Our target was an ABM domain-containing protein from Heyndrickxia. The site was a largely hydrophobic surface formed by helices and an adjoining loop, with charged residues scattered through it.

Here is the target sequence: MNVYVTTGTYAFLLKIKEKYPDEKMVLLQNPEHALLLHETEGKTVFASPRRYQLAASSGNLEDGIFFIFTHLPIPDEGKPVYEFHFKKNTPAIESKPGFAAYRLLRPVKGDTYIAITGWKDEESFEKWKRSIDYLLVHSLDLTEIGANKSTYDAPAFTKEYVIPQDEEEG

And here is the starting design, a 67-residue minibinder: HLSYTDQLLIIFNDFYDDAQAVIAKNKGDEEEVIREVEALDRKYKRKIRKAKKRYRKMLAEQEEENQ

Here is the predicted structure of the unmutated complex.
Amino acid sequence: MNVYVTTGTYAFLLKIKEKYPDEKMVLLQNPEHALLLHETEGKTVFASPRRYQLAASSGNLEDGIFFIFTHLPIPDEGKPVYEFHFKKNTPAIESKPGFAAYRLLRPVKGDTYIAITGWKDEESFEKWKRSIDYLLVHSLDLTEIGANKSTYDAPAFTKEYVIPQDEEEG
Amino acid sequence: HLSYTDQLLIIFNDFYDDAQAVIAKNKGDEEEVIREVEALDRKYKRKIRKAKKRYRKMLAEQEEENQ
Repeated sequence: MNVYVTTGTYAFLLKIKEKYPDEKMVLLQNPEHALLLHETEGKTVFASPRRYQLAASSGNLEDGIFFIFTHLPIPDEGKPVYEFHFKKNTPAIESKPGFAAYRLLRPVKGDTYIAITGWKDEESFEKWKRSIDYLLVHSLDLTEIGANKSTYDAPAFTKEYVIPQDEEEG
Repeated sequence: HLSYTDQLLIIFNDFYDDAQAVIAKNKGDEEEVIREVEALDRKYKRKIRKAKKRYRKMLAEQEEENQ
């Protein structure tokens, strides 16, 4: 399964999504930009895609409203460790109230993974953030996986997104 | 002869095994679980730092041999 990601204005990405109604695409936004995520076994339709392979998946993204995208640069020697850790500990999230979906995106080029969690609301995410399961997921993995500081990928960061709710008004 | 990646895998597996034991031992006492998991985190971060130092030393020695 391939995953392609592109960013832009909401109106522009909405037109792309509407042009390909048979493609599995999810349109999200935050105050800075919109993001279009495309899951397919085929080729991208985006002009300038970020390219990933789907390493882990649960749930339907469109069942969620509030999303966390965590960008984590992992050097090659740590990638098997990170993916093993993610798969071992993330299933506990599926039982949390308000959980909707997760995706782990392995970069085709470079070192930056994207871990996506989707929630029915921000409150559900905040409750998970205070749990022991969150503590375990975030122990060792963000500060201690990298072998050297010689990696020049951007530091880890997190972005919040929402799926816009349909508005019947113009 | 363990690679850095293999050493990390062992360290992470040992951390999570110990953390699961802490959770099982302290059912219903989340504050104690948090304290003990944080202690495990510090313990295993020290092990990671040691593995990183050994790996960096190996890389430096290989560079000297290739000059």

The structures were all modeled, so take every effect on binding as a prediction rather than a measurement.

The binder's first helix ran along target residues Glu77, Val81, Phe84 and His85, and its second passed Ile132, Leu135 and the loop carrying Leu140. Every residue I name from 77 upward belongs to the target, and every lower one to the binder. Each variant was built from and compared with the best design so far, which I'll call the reference.

## Variant 1

Let's begin with Asn13→Asp + Asp17→Asn + Arg56→Gln. Asn13 had rested on the target's Phe84, Asp17 had formed a salt bridge with Lys88, and Arg56 had grazed Asn148. The combination was predicted to boost binding and became the reference.

Asp13 kept Phe84 and took over the salt bridge, Asn17 had no lasting partner, and Gln56 met Ala147. The binder's Tyr16 traded its packing against His85 and Leu136 for Lys88. Moving the negative charge by one helical turn may have helped, though no replacement was tested alone.

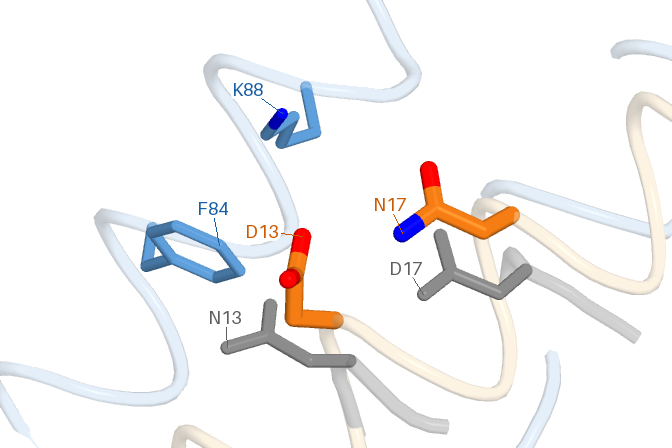
Asn13→Asp + Asp17→Asn beside Phe84 and Lys88, with old side chains gray, new ones orange and target residues blue. These views use one predicted model apiece and draw its polar contacts as dashes; the text goes by what most predictions agree on, which may be fewer bonds.

## Variant 2

Ile23→Leu + Glu30→Phe changed two residues that leaned on the target's Ile132. This variant scored below the reference. Leu23 held that contact, but Phe30 hardly reached it, so the ring probably added hydrophobic surface with little chance of burial.

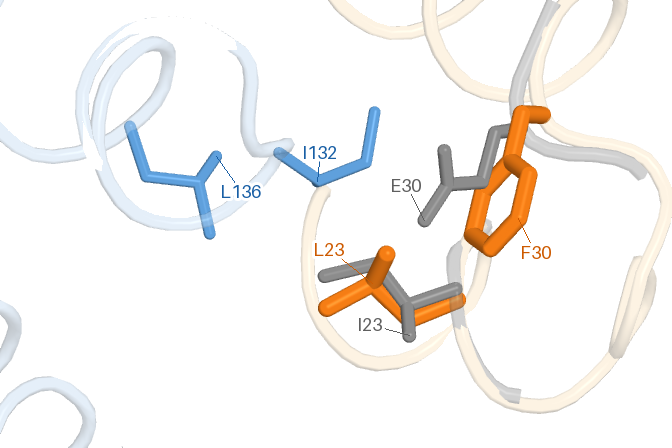
Ile23→Leu + Glu30→Phe near target Ile132 and Leu136.

## Variant 3

Asp41→His + Lys45→Ile faced the target's loop, where Asp41 had hydrogen-bonded to the backbone of Leu140 and Lys45 had lain against the same residue. The pair was predicted to diminish binding sharply. No reliable placement emerged, so loss of that hydrogen bond is only a possible cause.

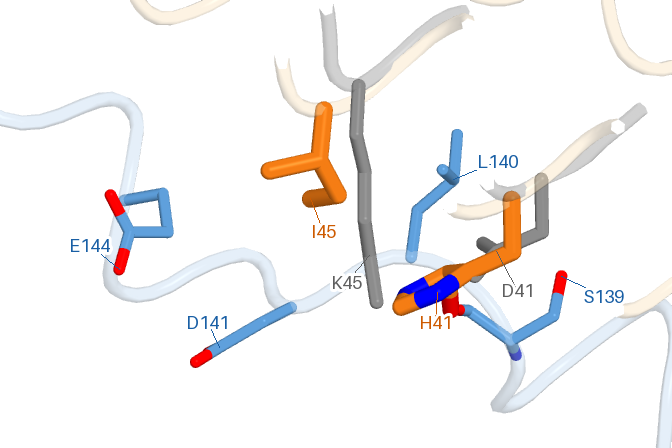
Asp41→His + Lys45→Ile with target Ser139, Leu140, Asp141 and Glu144.

## Variant 4

Now consider Leu9→Glu + Phe12→Asp + Tyr55→Arg. Leu9 had touched Val81 and Phe84; Phe12 had covered those plus His85, Leu140 and Leu142; Tyr55 had met Glu77 and Ala147. The result was expected to be a weaker binder.

Asp12 gained a hydrogen bond to His85 and a salt bridge to Lys88, and Arg55 paired with Glu77. But neither Glu9 nor Asp12 held Phe84, and the new pairings perhaps couldn't repay the cost of stripping water from charges beside a hydrophobic patch.

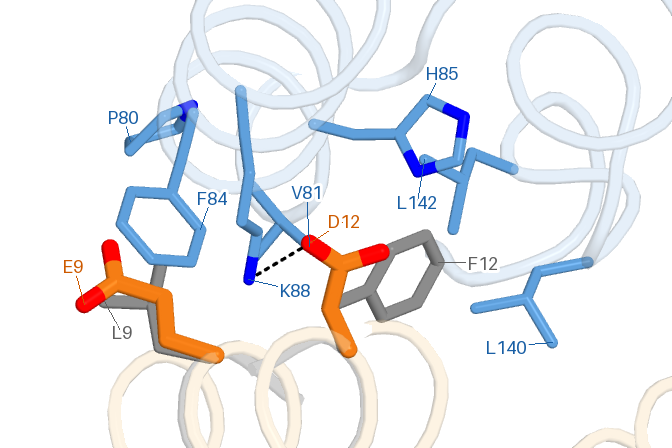
Leu9→Glu + Phe12→Asp among target Val81, Phe84, His85 and Lys88.

## Variant 5

Phe12→Ile + Ala19→Leu + Lys45→Tyr replaced that widely connected ring, an alanine just brushing Leu136, and the lysine on Leu140. It scored far below the reference.

Leu19 reached Leu136 and Tyr45 hydrogen-bonded to Glu144, but Ile12 kept only Val81 and Phe84, while the binder's Phe15 lost Leu136 and Ser139. The new shapes may have unsettled the packing of the first helix.

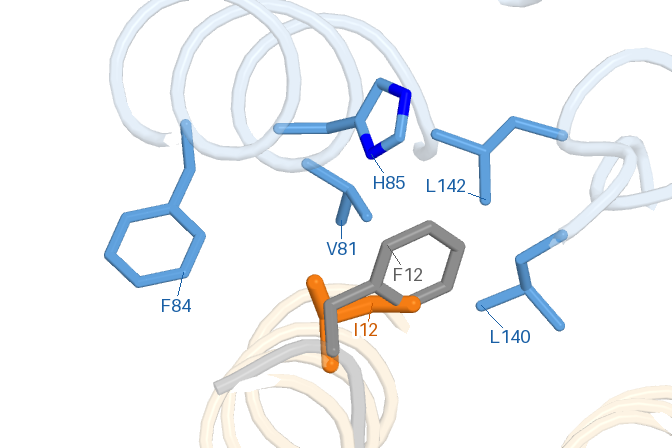
Phe12→Ile with target Val81, Phe84, His85, Leu140 and Leu142.

## Variant 6

Leu9→Val + Asp41→Ala shortened the leucine on Val81 and Phe84 and the aspartate bonded to Leu140's backbone. Predicted binding diminished greatly. Val9 retained only Val81, Ala41 couldn't make the hydrogen bond, and the binder's Ile48 left Leu140. A new bond from Lys45 to Ser139's backbone apparently didn't compensate.

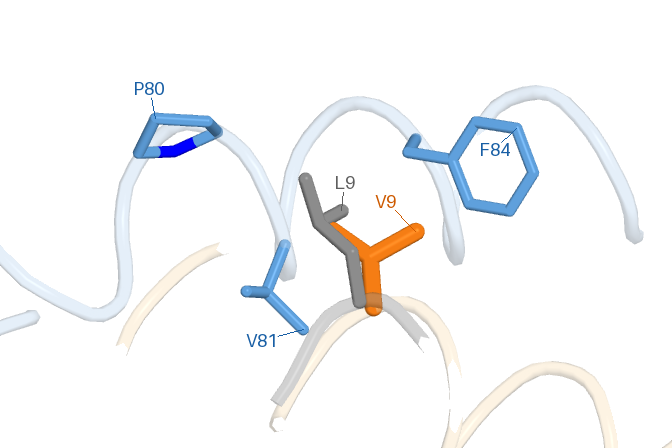
Leu9→Val beside target Pro80, Val81 and Phe84.

## Variant 7

With Leu8→Glu + Val37→Glu, both helices changed. Leu8 had sat against Val81 and Ile145, and Val37 against Leu135 and Leu136. This was expected to be a much weaker binder, and its position on the target was uncertain. Those hydrophobic partners would presumably offer a carboxylate little to replace water.

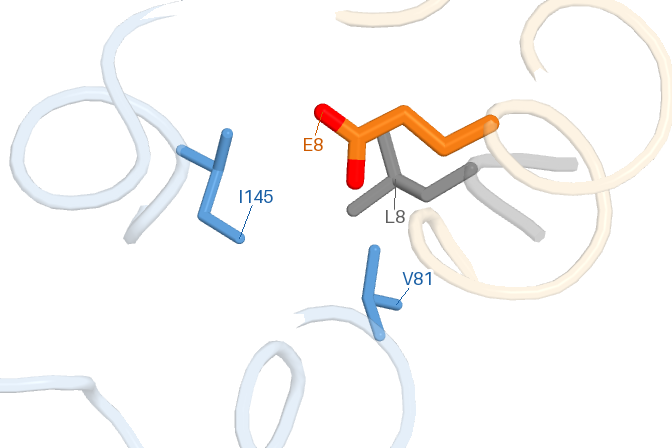
Leu8→Glu near target Val81 and Ile145, with the variant overlaid on the reference's pose.

## Variant 8

Next came Leu9→His + Tyr44→Leu + Gln56→Arg. Leu9 had contacted Val81 and Phe84, Tyr44 had skimmed Leu140, and Gln56 had touched Ala147. The variant scored far below the reference and gave no dependable complex. A polar histidine might suit that patch poorly, but I can't separate its effect from the others.

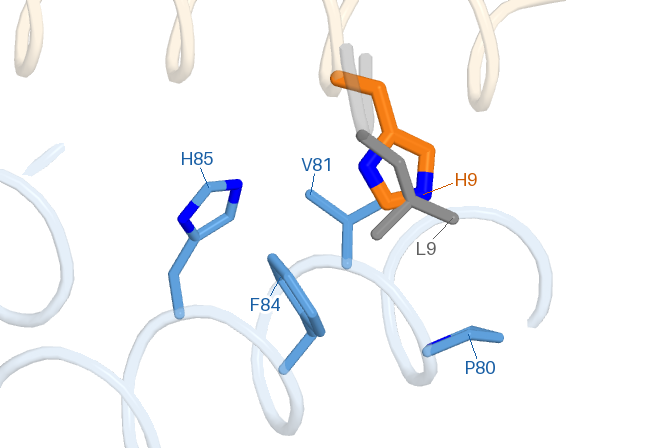
Leu9→His with target Pro80, Val81, Phe84 and His85.

## Variant 9

Leu8→Trp + Asp41→Met exchanged the leucine on Val81 and Ile145 and the aspartate at Leu140's backbone. The replacements were predicted to diminish binding severely, leaving the binding geometry unresolved. Tryptophan may have been too bulky, and methionine probably couldn't reproduce the hydrogen bond.

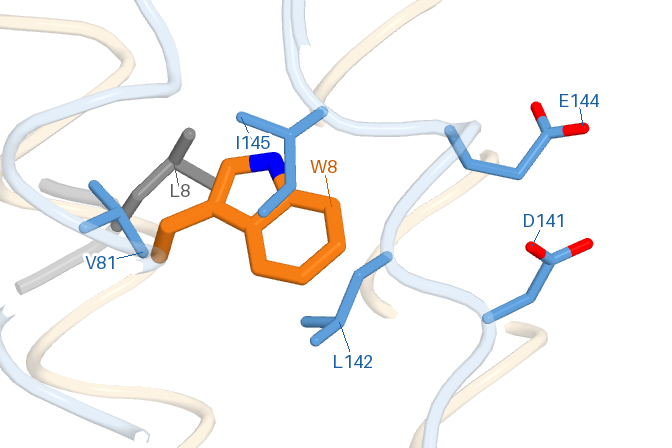
Leu8→Trp near target Val81, Leu142 and Ile145.

## Variant 10

What about Ile23→Lys + Val33→Thr, where both original residues touched Ile132? It scored about level with the reference, which stayed in place. Lys23 formed a salt bridge with Asp133, and Thr33, similar in shape to valine, kept Ile132. Elsewhere the binder's Val37 gained Ile132, while Glu30 lost it and Tyr4 lost Ile145, so the exchanges may have balanced.

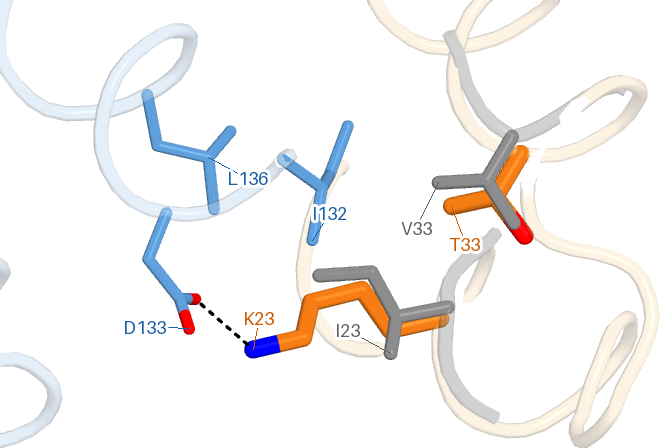
Ile23→Lys + Val33→Thr beside target Ile132, Asp133 and Leu136.

## Variant 11

In Ile23→Tyr + Glu30→Trp + Lys52→Val, the first two positions had bordered Ile132, while Lys52 had hydrogen-bonded to the backbones of Glu144 and Gly146. A far weaker binder was expected, with no trustworthy arrangement to inspect. Two large rings might crowd Ile132, and valine's side chain cannot donate hydrogen bonds.

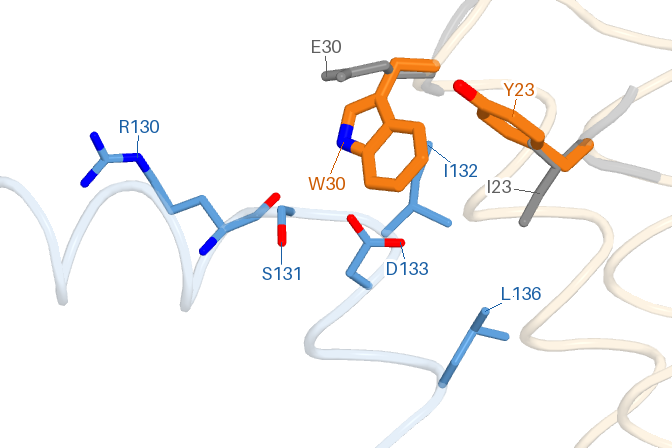
Ile23→Tyr + Glu30→Trp, superimposed on the reference's pose, near target Ile132, Asp133 and Leu136.

## Variant 12

Tyr16→Glu + Ile34→Phe altered a tyrosine lying along Lys88 and Asn89 and an isoleucine on Leu135. It was predicted to diminish binding.

Yet Glu16 hydrogen-bonded to His85 and Asn89 and paired with Lys88, and Phe34 touched both Ile132 and Leu135. The binder's Asp13 did lose Phe84, but the contacts don't readily explain the decline.

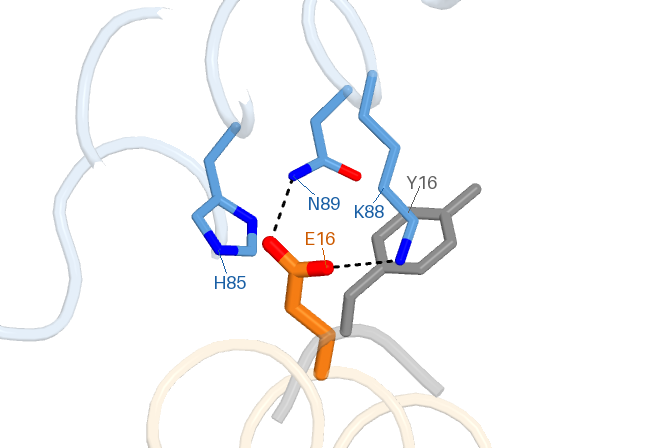
Tyr16→Glu with target His85, Lys88 and Asn89.

## Variant 13

Take Leu8→Ile + Ala19→Lys + Leu59→Val. Leu8 had bridged Val81 and Ile145, whereas Ala19 had only grazed Leu136, and Leu59 Ala147. This variant scored far below the reference and couldn't be placed with confidence. Branching nearer the backbone at position 8, or a charge beside Leu136, could have been responsible.

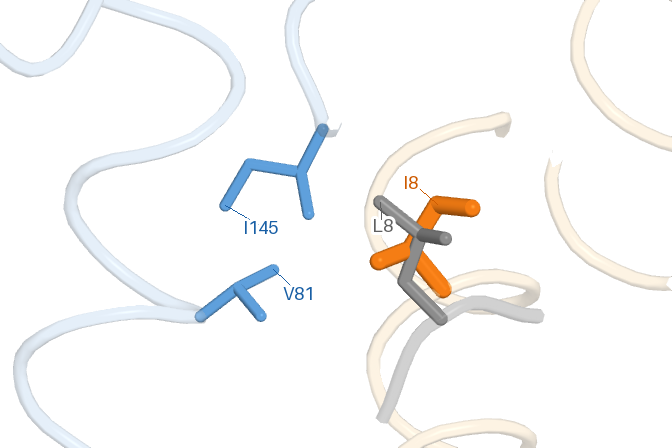
Leu8→Ile beside target Val81 and Ile145.

## Variant 14

Then there was Tyr4→Trp + Leu8→Phe + Glu30→Met. Tyr4 had touched Glu77 and Ile145, also bonding to the latter's backbone; Leu8 had met Val81 and Ile145, and Glu30 Ile132. Binding was predicted to diminish steeply. The modeled complex was unreliable, though two enlarged side chains competing for room around Ile145 would be a plausible cause.

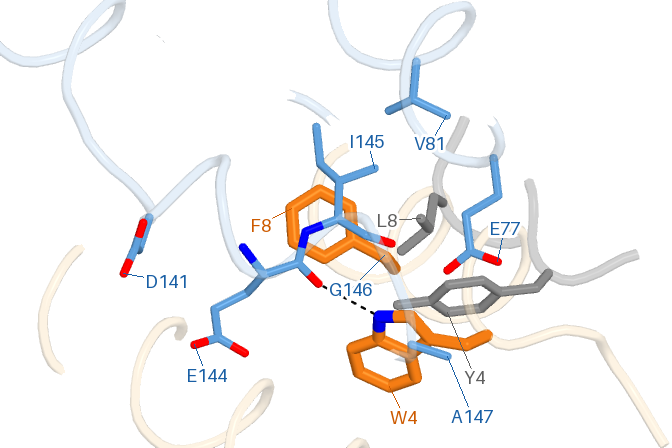
Tyr4→Trp + Leu8→Phe among target Glu77, Val81 and Ile145.

## Variant 15

Leu8→Gln + Phe12→Leu + Leu59→Ile changed two neighbors sharing Val81, along with a leucine at the fringe of Ala147. It was expected to be a much weaker binder, and no clear docking position appeared. Putting a polar amide against Val81 and Ile145 may have contributed.

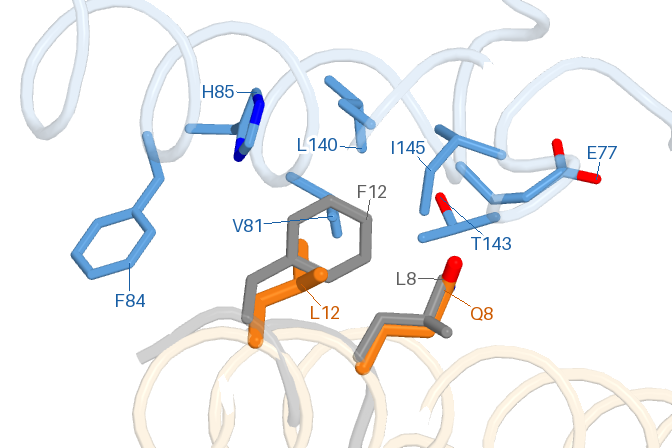
Leu8→Gln + Phe12→Leu with target Val81, Phe84, Leu140 and Ile145.

## Variant 16

For Phe15→Asn + Tyr44→Trp + Tyr55→Asn, picture three aromatic rings: Phe15 on Leu136, Ser139 and Leu140, Tyr44 just reaching Leu140, and Tyr55 on Glu77 and Ala147. The variant scored far below the reference. Without a credible complex, I can only suggest that two small amides surrendered too much packing surface.

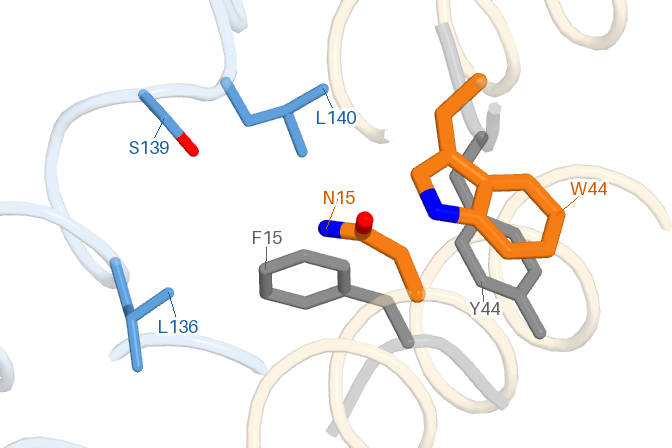
Phe15→Asn + Tyr44→Trp near target Leu136, Ser139 and Leu140.

## Variant 17

Phe12→Ile + Lys45→Tyr revisited two partners of Leu140, repeating variant 5 with Ala19 left alone. It was predicted to diminish binding greatly.

Ile12 retained the ring's partners except Leu142, Tyr45 lay against Leu140 and Asp141, and the binder's Thr5 lost Pro80. Such modest shifts hardly explain the drop, but it evidently didn't require leucine at position 19.

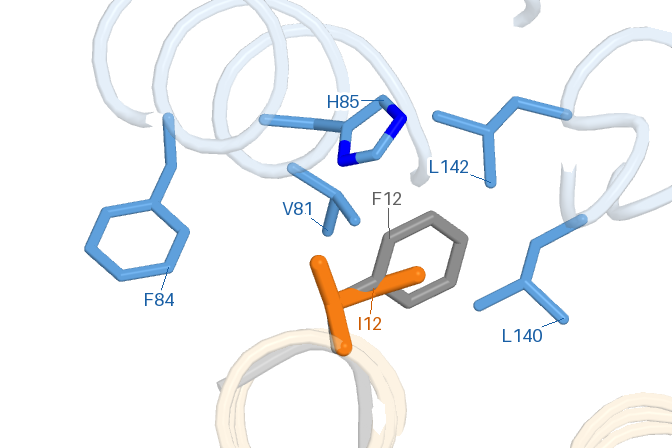
Phe12→Ile among target Val81, Phe84, His85, Leu140 and Leu142.

## Variant 18

In Leu8→Met + Tyr16→Glu + Ile48→Val, the leucine had touched Val81 and Ile145, the tyrosine Lys88 and Asn89, and the isoleucine Leu140. This was expected to be a far weaker binder. Glu16 paired with Lys88, but Met8 lost Ile145 and Val48 had no stable contact. The lost hydrophobic packing probably outweighed the added charge pairing.

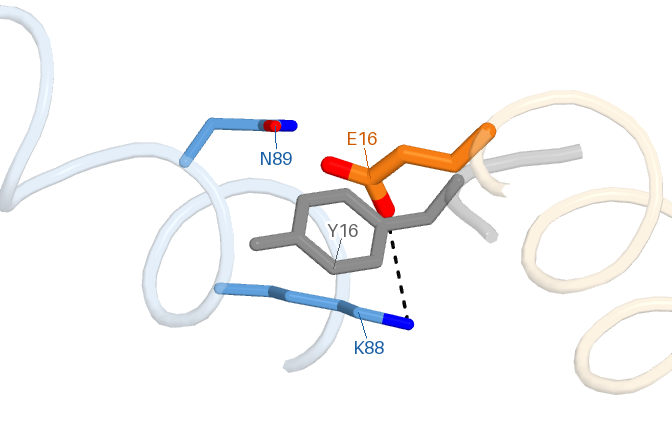
Tyr16→Glu beside target Lys88 and Asn89.

## Variant 19

Phe12→Ala + Lys45→Met replaced the ring spanning Val81, Phe84, His85, Leu140 and Leu142, together with the lysine on Leu140. The pair scored above the reference and was carried forward.

Ala12 touched only Phe84, while Met45 stretched across Leu140, Asp141 and Glu144. Elsewhere in the binder, Phe15 gained His85, Asp41 gained Ser139, and Arg49 formed a salt bridge with Glu144. Small, helix-favoring alanine may have let its neighbors settle while flexible methionine fitted the loop, but neither can be credited alone.

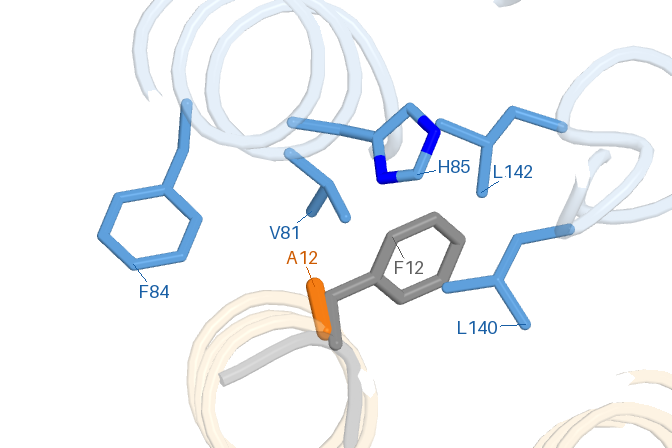
Phe12→Ala with target Val81, Phe84, His85, Leu140 and Leu142.

## What the predictions favor

Variant 19 was the best overall, and was expected to be a much stronger binder than the start. It carried Phe12→Ala + Asn13→Asp + Asp17→Asn + Lys45→Met + Arg56→Gln, and its interface was modeled with confidence.

Here is its sequence: HLSYTDQLLIIADDFYNDAQAVIAKNKGDEEEVIREVEALDRKYMRKIRKAKKRYQKMLAEQEEENQ

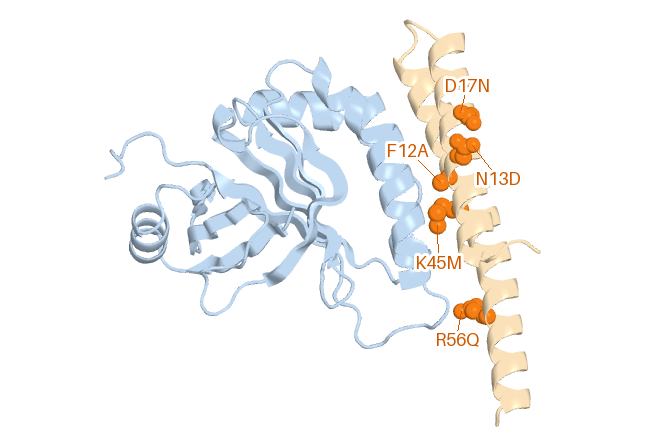
The whole final complex, with the target pale blue, the binder pale orange and side chains that differ from the start as orange spheres.

So what does this target want? The predictions favored well-fitted hydrophobic side chains: Leu8 and Leu9 over the target's Val81, Phe84 and Ile145, and Phe15 and Val37 against its Leu135, Leu136 and Leu140. They also favored keeping Tyr4, Asp41 and Lys52, whose polar groups bonded to the target's backbone. Every variant that changed Leu8 or Asp41 scored far below its reference, although always in company with other replacements.

Alanine at 12 with methionine at 45 was preferred, whereas isoleucine with tyrosine was strongly disfavored. Asp13, Asn17 and Gln56 were favored as a group, though Asp13's only steady partner in the final model was Phe84. Near the target's Ile132, lysine at 23 with threonine at 33 was tolerated.

The predictions argued against combinations with charge or extra bulk at position 8, acids at 9, 16 or 37, or aromatic rings at 30. Above all, they favored preserving hydrophobic fit and bonds to the target's backbone over simply adding salt bridges or larger side chains.